# Designing a minibinder for a DAGKc domain-containing protein

The target is a DAGKc domain-containing protein from Sphingomonadales.

Target sequence: MIDTQDVWLVANPSSGSNDDDALEALSHHCQSAGLCLTRRIAFPKESLPTPAELDAAGLTLIAVFAGDGTINALVDALKGWSGAVLVLPGGTMNLLSLRLHGPRSSEEIVQSVVRGDARRVRLSAVRCDDHIALAGLLVGPATAWGDVREAMRELKLASVVEETVAAMNESTEGVPVRCTDPVAGRAEGYPLLMVTPERGDFSIKAYHAEGMVEYAKQGLAILRRNFRDGPHDDLGNYTTMRIESADGTDIPLLVDGEAVESGASVNLALDECGVDLIATGEG

Starting minibinder: NETDDIMEKLQPLMILQFMAQQAIKRLSKKLKKTDNKEKIEKLIKALEKIIEILDEKMKEIGKQ

Backbone model:
């Protein structure tokens, strides 16, 4: 007989795939596989559990079926806990689920865990001042979106697209950001840096103004099923980086999909997720 | 590999969504100070629509 294991489930009902039908199906898959869901926590309406509460309940595993932002919040709340977190793809992008499991469904992931085809990992992350990015970090005003009107005509969205382009052009007043310690990239800075945790370091891609026009055209082409990555500078891989605003204004940040407050400079350091995660994909 | 391929498809969409989100933030501040509120509100609605379309496409790609 398969051993039953008690598990609590954190879910965010307002996330993409996180409707009542999806939660009921997940609950059925878990129960059938021997993961007994003894409590559901509807974050953010309900508070996230603490390590002490999980230990008092005798839990060694907690599941989260939500987007990357909710997963980040749970991992932060469970820093130092001796158990493990089972991440399930309950959001839109599900970047952390992709890192841990590949493009597997919640059912496939749960089946792998019960079969013992799973491992505990201490995932690398990027610390950005007092925040931690498990999936990725976007830095900068994200301005310089150009005119893609011609490509949009064929999508029959011309008025919405023109207004979107006009809206983005109306908001090109952002101050670029620079990598200053170590020094990397263009001296004038970039409207956008993408910081991605890797194994043993993090990588930085920088998107400059002239390349972002072509990138916007490619993004719109993706809506028509054509895809390729746009022009960017690969600034290399680091274990630390200081990023500064070109004029001392506050730097926009998106940490695992959540906007956070920052100052005129931010310091990045390689860090680790503060609690073990379950991985079922190649590692 | 398959995960890397999916990530490469998602990256430009994630960037576009962030661009739209930042544009909404900047336009919302501008809305508080402008006499032309109707124009700014229309632009914000357009950005919200594009974000919805991007969400749907990213969800589709994540299921591949």
């Amino acid at each position: 007989m398969i051993d039953t294991q008690d598990v609590w489930l954190v879910a965010n009902p307002s996330s993409g795939s996180n409707d009542d039908d999806a939660l009921e199906a997940l609950s059925h898959h878990c129960q059938s596989a021997g993961l007994c869901l003894t409590r559901r926590i509807a974050f953010p309406k309900e508070s996230l559990p603490t390590p002490a509460e999980l230990d008092a309940a005798g839990l060694t595993l907690i599941a989260v079926f939500a987007g990357d932002g909710t997963i980040n919040a749970l991992v932060d709340a469970l820093k130092g806990w001796s158990g493990a977190v089972l991440v399930l793809p309950g959001g839109t992008m599900n970047l952390l689920s992709l890192r841990l499991h590949g493009p597997r469904s919640s059912e496939e992931i749960v089946q792998s865990v019960v079969r013992g085809d799973a491992r505990r990992v201490r995932l690398s992350a990027v610390r950005c001042d007092d925040h931690i990015a498990l999936a990725g970090l976007l830095v900068g005003p994200a301005t310089a979106w150009g005119d893609v009107r011609e490509a949009m005509r064929e999508l029959k969205l011309a008025s919405v697209v023109e207004e979107t382009v006009a809206a983005m052009n109306e908001s090109t007043e952002g101050v670029p950001v620079r990598c200053t310690d170590p020094v990397a990239g263009r001296a004038e800075g970039y409207p956008l840096l993408m910081v991605t945790p890797e194994r043993g370091d993090f990588s930085i891609k920088a998107y400059h103004a002239e390349g972002m026009v072509e990138y916007a055209k490619q993004g719109l082409a993706i809506l028509r099923r054509n895809f390729r990555d746009g022009p960017h500078d690969d600034l290399g891989n680091y274990t630390t980086m200081r990023i500064e605003s070109a004029d001392g204004t506050d730097i926009p940040l998106l940490v695992d999909g959540e906007a956070v407050e920052s100052g005129a400079s931010v310091n990045l350091a390689l860090d680790e997720c503060g609690v073990d995660l379950i991985a079922t994909g190649e590692g | 590999n398959e995960t890397d391929d999916i990530m490469e498809k998602l990256q430009p969409l994630m960037i576009l969504q962030f661009m739209a989100q930042q544009a909404i933030k900047r336009l919302s501040k501008k809305l508080k100070k402008t006499d032309n509120k109707e124009k700014i509100e229309k632009l914000i609605k357009a950005l919200e629509k594009i974000i919805e379309i991007l969400d749907e496409k990213m969800k589709e790609i994540g299921k591949q």

Every structure and binding effect described here is predicted by computer, not measured in the lab.

## Candidate 1: Pro12→Ala

Let's talk about Pro12→Ala. The proline sits in the binder's first helix, against the target's Tyr215, Ile222 and Phe227. The swap is predicted to help binding, and this design becomes the current lead.

Alanine keeps only the Phe227 contact, while the binder's Leu10, Met14 and Ile15 find new hydrophobic partners and some other contacts fade. Proline disrupts a helix's backbone hydrogen bonds, so alanine probably lets this one sit more comfortably.

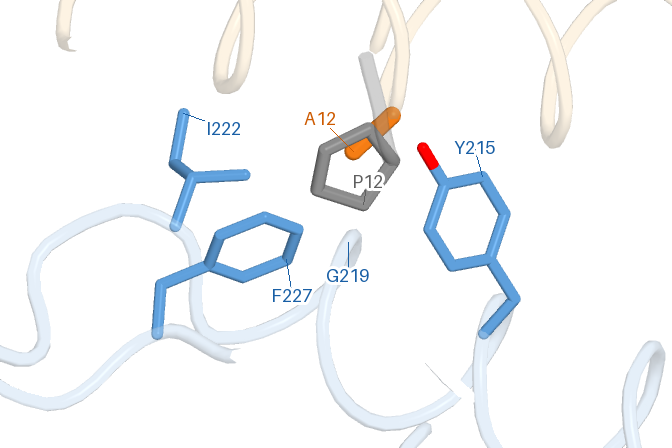
Pro12→Ala near the target's Tyr215, Ile222 and Phe227, with the old side chain gray, the new one orange and target residues blue. Here and below, any dashes link polar atoms that lie close in one sampled model; the text goes by what most predictions agree on, which may be fewer bonds.

## Candidate 2: Ile15→Val, Phe18→His, Ala46→Arg

The binder's Ile15 and Phe18 share a hydrophobic patch around the target's Leu138 and Leu192, while Ala46, in the second helix, touches the target's Glu163. With these swaps, the binder should bind less avidly than the current lead.

No reliable bound arrangement emerges. Shrinking one side chain and making another polar could weaken the hold on that patch, though the arginine may also contribute.

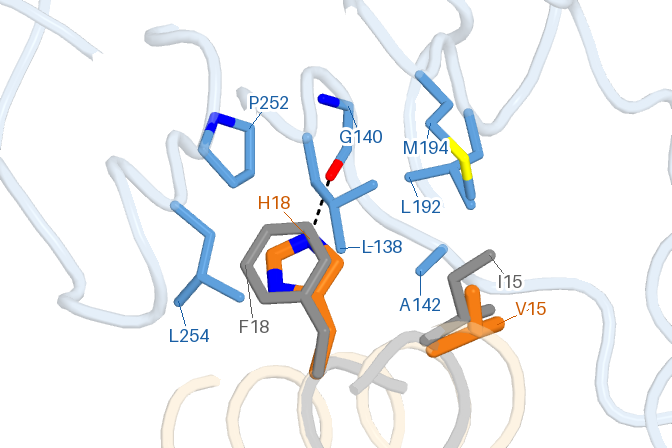
Phe18→His and Ile15→Val beside the target's Leu138, Leu192 and Leu254.

## Candidate 3: Met14→Tyr, Lys39→Tyr, Lys42→Arg

The binder's Met14 rests on the target's Met93 and Leu254. In the second helix, Lys39 forms a salt bridge with the target's Glu170, and Lys42 grazes Glu163. The swaps appear to impair predicted binding.

The binder's position becomes uncertain. A rigid ring may not fit where flexible methionine does, and tyrosine at 39 cannot form the salt bridge.

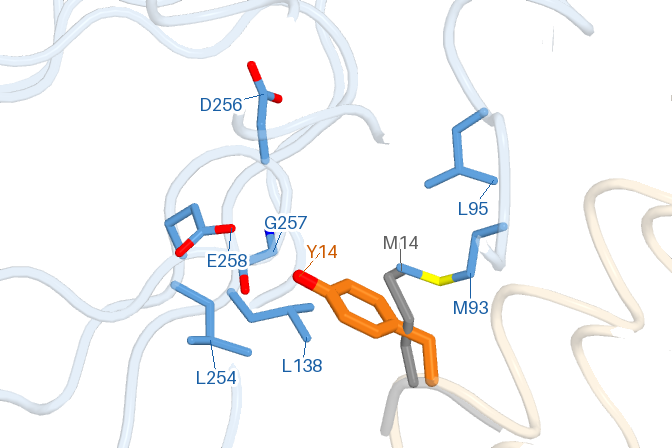
Met14→Tyr near the target's Met93, Leu95 and Leu254.

## Candidate 4: Met14→Phe, Ala23→Arg, Asp55→Ala

Besides Met14, this candidate changes two binder residues with only glancing contacts: Ala23 near the target's Ser171, and Asp55 near its Thr92. For modelled binding, the combination is harmful, so the current lead stays.

Again there is no dependable complex to inspect. Both aromatic replacements for Met14 belong to losing designs, which hints at limited room, although neither is tested alone.

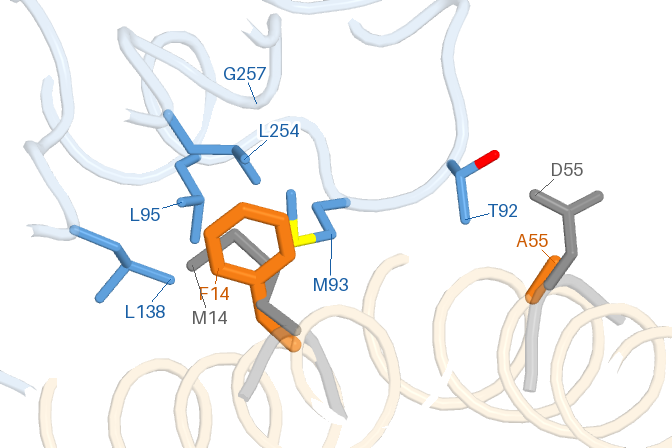
Met14→Phe and Asp55→Ala near the target's Thr92, Met93 and Leu254.

## Candidate 5: Ile6→Leu, Arg26→Ala

The binder's Ile6 lies against the target's Leu98 and Pro103, and Arg26 hydrogen-bonds to the target backbone at Pro141, Ser171 and Glu173. When introduced together, the swaps have little effect on predicted binding and are not kept.

Leucine preserves isoleucine's contacts, while alanine merely touches the target's Ser171. The lost hydrogen bonds may be worth less than they look, since water can also satisfy exposed backbone groups.

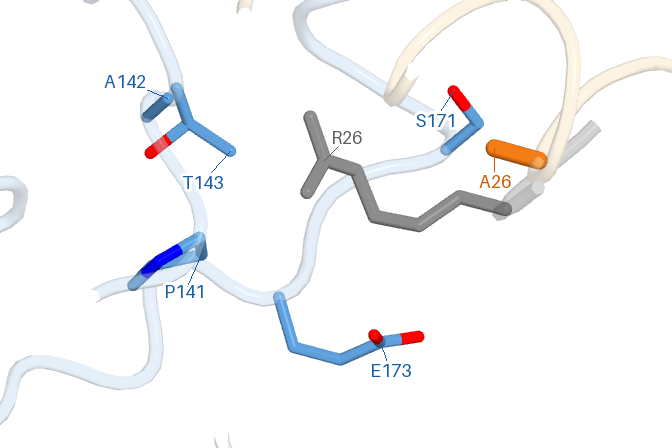
Arg26→Ala near the target's Pro141, Ser171 and Glu173.

## Candidate 6: Glu2→Trp, Met7→Phe, Leu16→Glu

Along the first helix, Glu2 touches the target's Pro103, Met7 meets its Leu98, and Leu16 nestles against its Ala216, Gly219 and Leu220. The computed effect on binding is strongly detrimental.

The binder finds no convincing placement. Glutamate at 16 is the likeliest culprit, because burying a charge against a nonpolar surface is costly, but the new aromatics could share the blame.

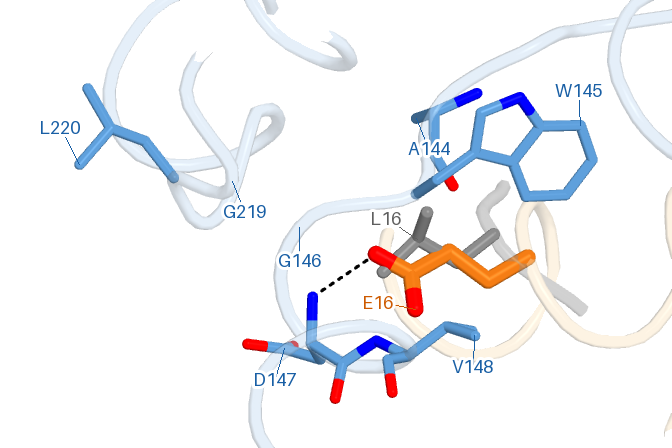
Leu16→Glu near the target's Trp145, Gly219 and Leu220.

## Candidate 7: Gln11→Glu

Next comes Gln11→Glu, at a first-helix position that just brushes the target's Tyr215. It leaves predicted binding about the same, and the current lead stands.

Glutamate leans on the target's Met194 without forming a salt bridge. Similar size and a peripheral location probably explain the tolerance.

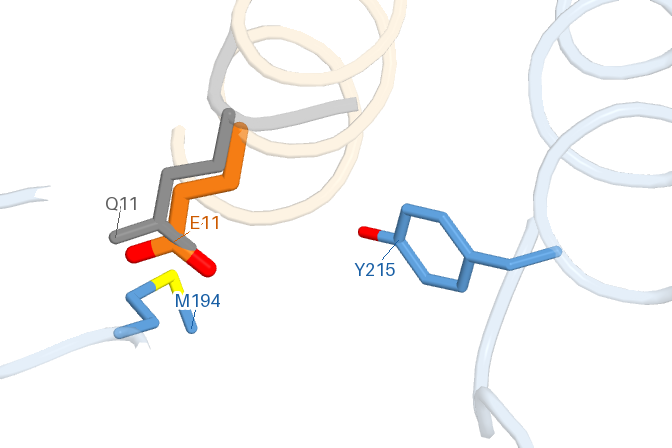
Gln11→Glu beside the target's Met194 and Tyr215.

## Candidate 8: Phe18→Tyr, Arg26→Trp

The binder's Phe18 sits among the target's Leu138, Ala142, Leu192 and Leu254, and Arg26 reaches the target backbone around Ser171. With both swaps, the binder should bind more avidly, making it the current lead.

Tyrosine retains that packing and adds a hydrogen bond to the backbone of the target's Gly140. Tryptophan lies on the target's Ser171 and Glu173 without arginine's hydrogen bonds. A ring with a polar tip plausibly suits this backbone-edged pocket, though the pair shares the credit.

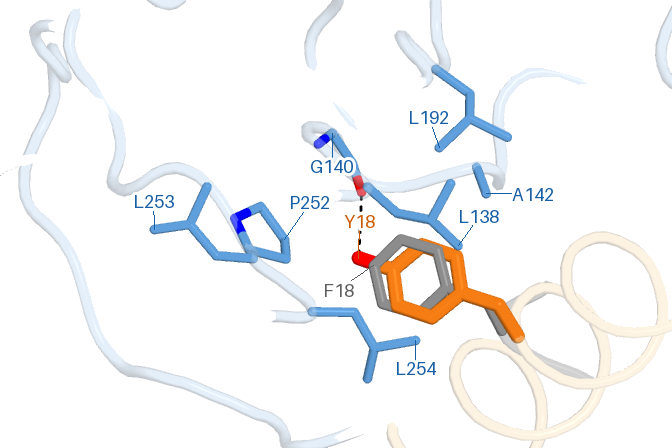
Phe18→Tyr among the target's Leu138, Gly140, Ala142, Leu192 and Leu254.

## Candidate 9: Met7→Ile, Trp26→Arg, Ile50→Tyr

Here the binder's Met7 contacts the target's Leu95 and Leu98, Trp26 covers Ser171 and Glu173, and second-helix Ile50 only skims Val160 and Leu220. These swaps appear to improve predicted binding, and all are carried forward.

Isoleucine keeps both leucine contacts, arginine recovers its backbone hydrogen bonds, and the larger tyrosine reaches the target's Leu157. The whole binder also shifts, so the gain may reflect a better overall fit.

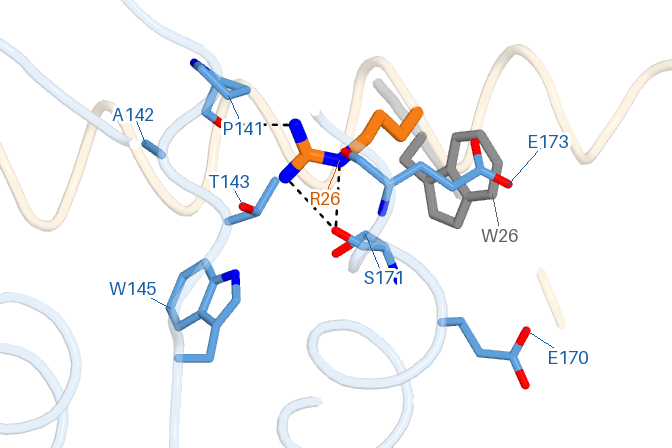
Trp26→Arg near the target's Pro141, Ser171 and Glu173.

## Candidate 10: Leu43→Tyr, Lys59→Arg

In the second helix, Leu43 rests on the target's Ala166, Ala167 and Glu170, and Lys59 touches its Gly16 and Thr92. For predicted binding, this pair is inconsequential, and neither swap is adopted here.

Tyrosine covers the same residues as leucine, suggesting room for a ring but little reward. Arginine keeps only the contact with the target's Thr92.

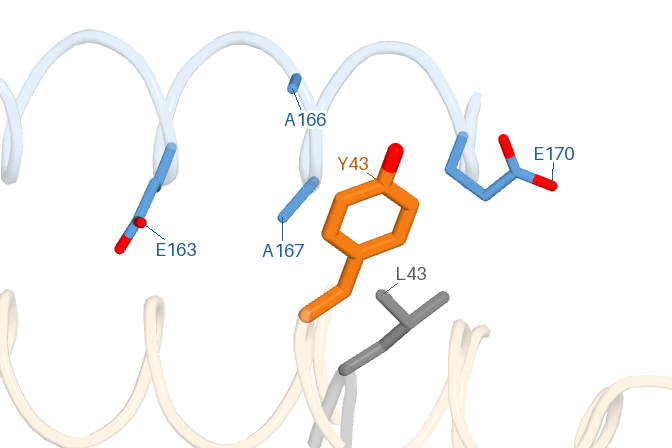
Leu43→Tyr against the target's Ala166, Ala167 and Glu170.

## Candidate 11: Ile15→Met, Ala23→Gln, Arg26→Thr

The binder's Ile15 presses against the target's Leu192, Tyr207 and Tyr215. Ala23 lightly touches the target's Trp145 and Ser171, and Arg26 makes its backbone hydrogen bonds. Introduced together, these swaps impair modelled binding and are dropped.

Methionine adds a contact with the target's Met194, glutamine hydrogen-bonds to the backbone of Ala167 and Glu170, and threonine hardly reaches the target. Since candidate 5 tolerates losing Arg26, the contacts offer no clear explanation.

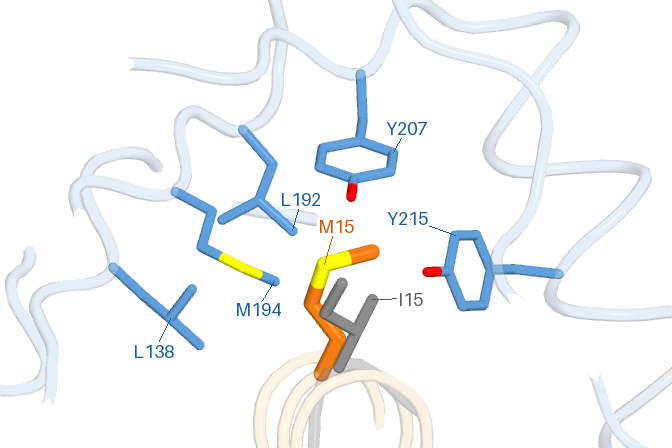
Ile15→Met among the target's Leu192, Met194, Tyr207 and Tyr215.

## Candidate 12: Glu2→Lys, Leu10→Phe, Tyr18→His

The binder's Glu2 now has no lasting contact, Leu10 lies on the target's Met93 and Leu95, and Tyr18 fills its pocket. The predicted effect of these swaps is severely detrimental.

Lysine stays unengaged, and phenylalanine additionally reaches the target's Leu98. Histidine keeps the bond to the target's Gly140 but loses Leu192. A smaller, more polar ring may fill the pocket poorly, though these modest contact changes hardly explain so large a drop.

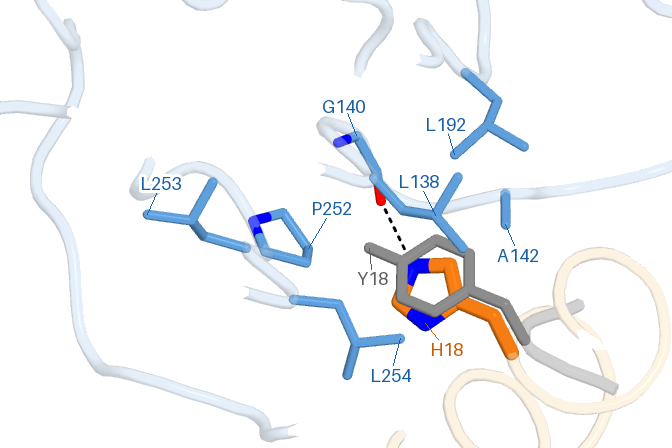
Tyr18→His near the target's Leu138, Gly140 and Leu192.

## Candidate 13: Lys9→Trp, Tyr18→Arg

Let's look at Lys9→Trp with Tyr18→Arg. The binder's lysine touches the target's Leu223, while its tyrosine occupies the pocket by Leu138. The pair is predicted to hurt binding, leaving the current lead in place.

Tryptophan only grazes the target's Phe227. Arginine hydrogen-bonds to the backbone of the target's Leu253 but gives up Gly140, Ala142 and Leu192. As with histidine, a hydrogen bond seems a poor substitute for hydrophobic bulk.

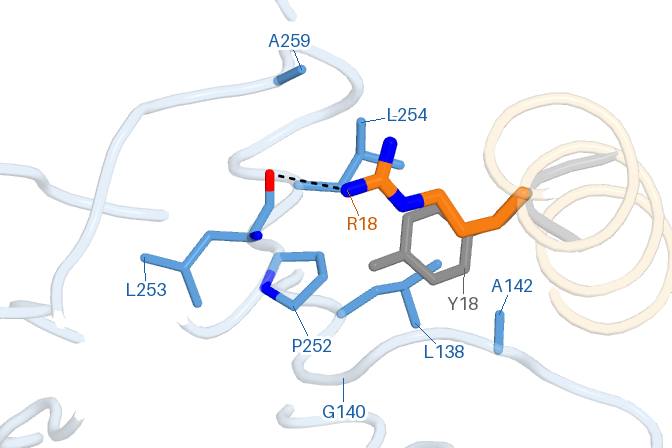
Tyr18→Arg near the target's Leu138, Leu253 and Leu254.

## Candidate 14: Glu8→Lys, Lys33→Ile, Lys59→Arg

The binder's Glu8 brushes the target's Arg228, Lys33 has no consistent partner, and Lys59 touches the target's Gly16 and Thr92. This design should bind more avidly than the current lead, and replaces it.

Lys8 still only brushes the target's Arg228, Ile33 stays clear, and Arg59 touches Thr92, as in the neutral candidate 10. The binder's Lys9 and Ala12 now meet the target's Arg228, despite lysine's like charge. The contacts leave the gain unexplained.

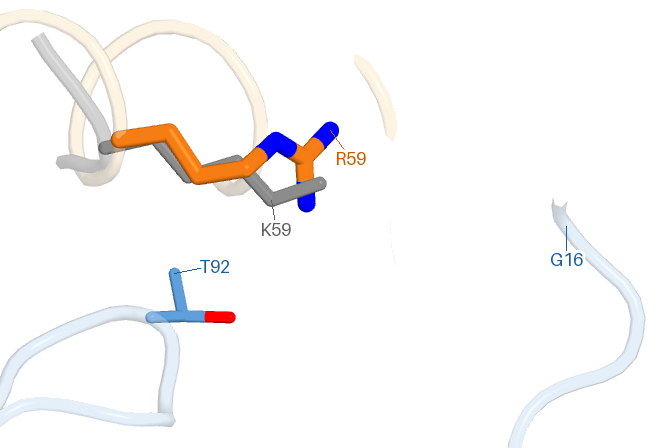
Lys59→Arg beside the target's Gly16 and Thr92.

## The resulting design

Candidate 14 is the best overall, predicted to bind far better than the start, with a confidently modelled interface. It carries Met7→Ile, Glu8→Lys, Pro12→Ala, Phe18→Tyr, Lys33→Ile, Ile50→Tyr and Lys59→Arg.

Final sequence: NETDDIIKKLQALMILQYMAQQAIKRLSKKLKITDNKEKIEKLIKALEKYIEILDEKMREIGKQ

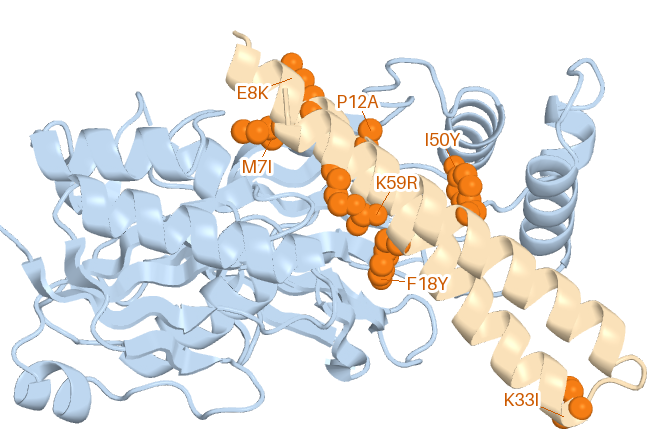
The final complex, with the target pale blue, the binder pale orange and side chains that differ from the start as orange spheres.

## What this target wants

The predictions favor a hydrophobic face along the binder's first helix. Aliphatic side chains at 6, 7 and 10 cover the target's Met93, Leu95 and Leu98, while Met14, Ile15 and Leu16 continue across Leu138, Leu192 and Tyr215. Alanine beats proline at 12, the only gain traced to a single swap. Position 18 appears to want a large ring, with tyrosine also bonding to the target's backbone.

Polar contacts line the edge. The binder's Arg26 bonds to the target's loops, though it seems replaceable, and Lys30 and Lys39 pair with the target's Glu170. On the second helix, leucine or tyrosine suits 43, and Tyr50 ends up against the target's Thr164, Leu220 and Leu223.

The predictions discourage aromatics at 14, a charge at 16, and histidine or arginine at 18. Valine and methionine at 15 also appear only in poorer designs. All were tried alongside other swaps, so treat them as cautions rather than rules.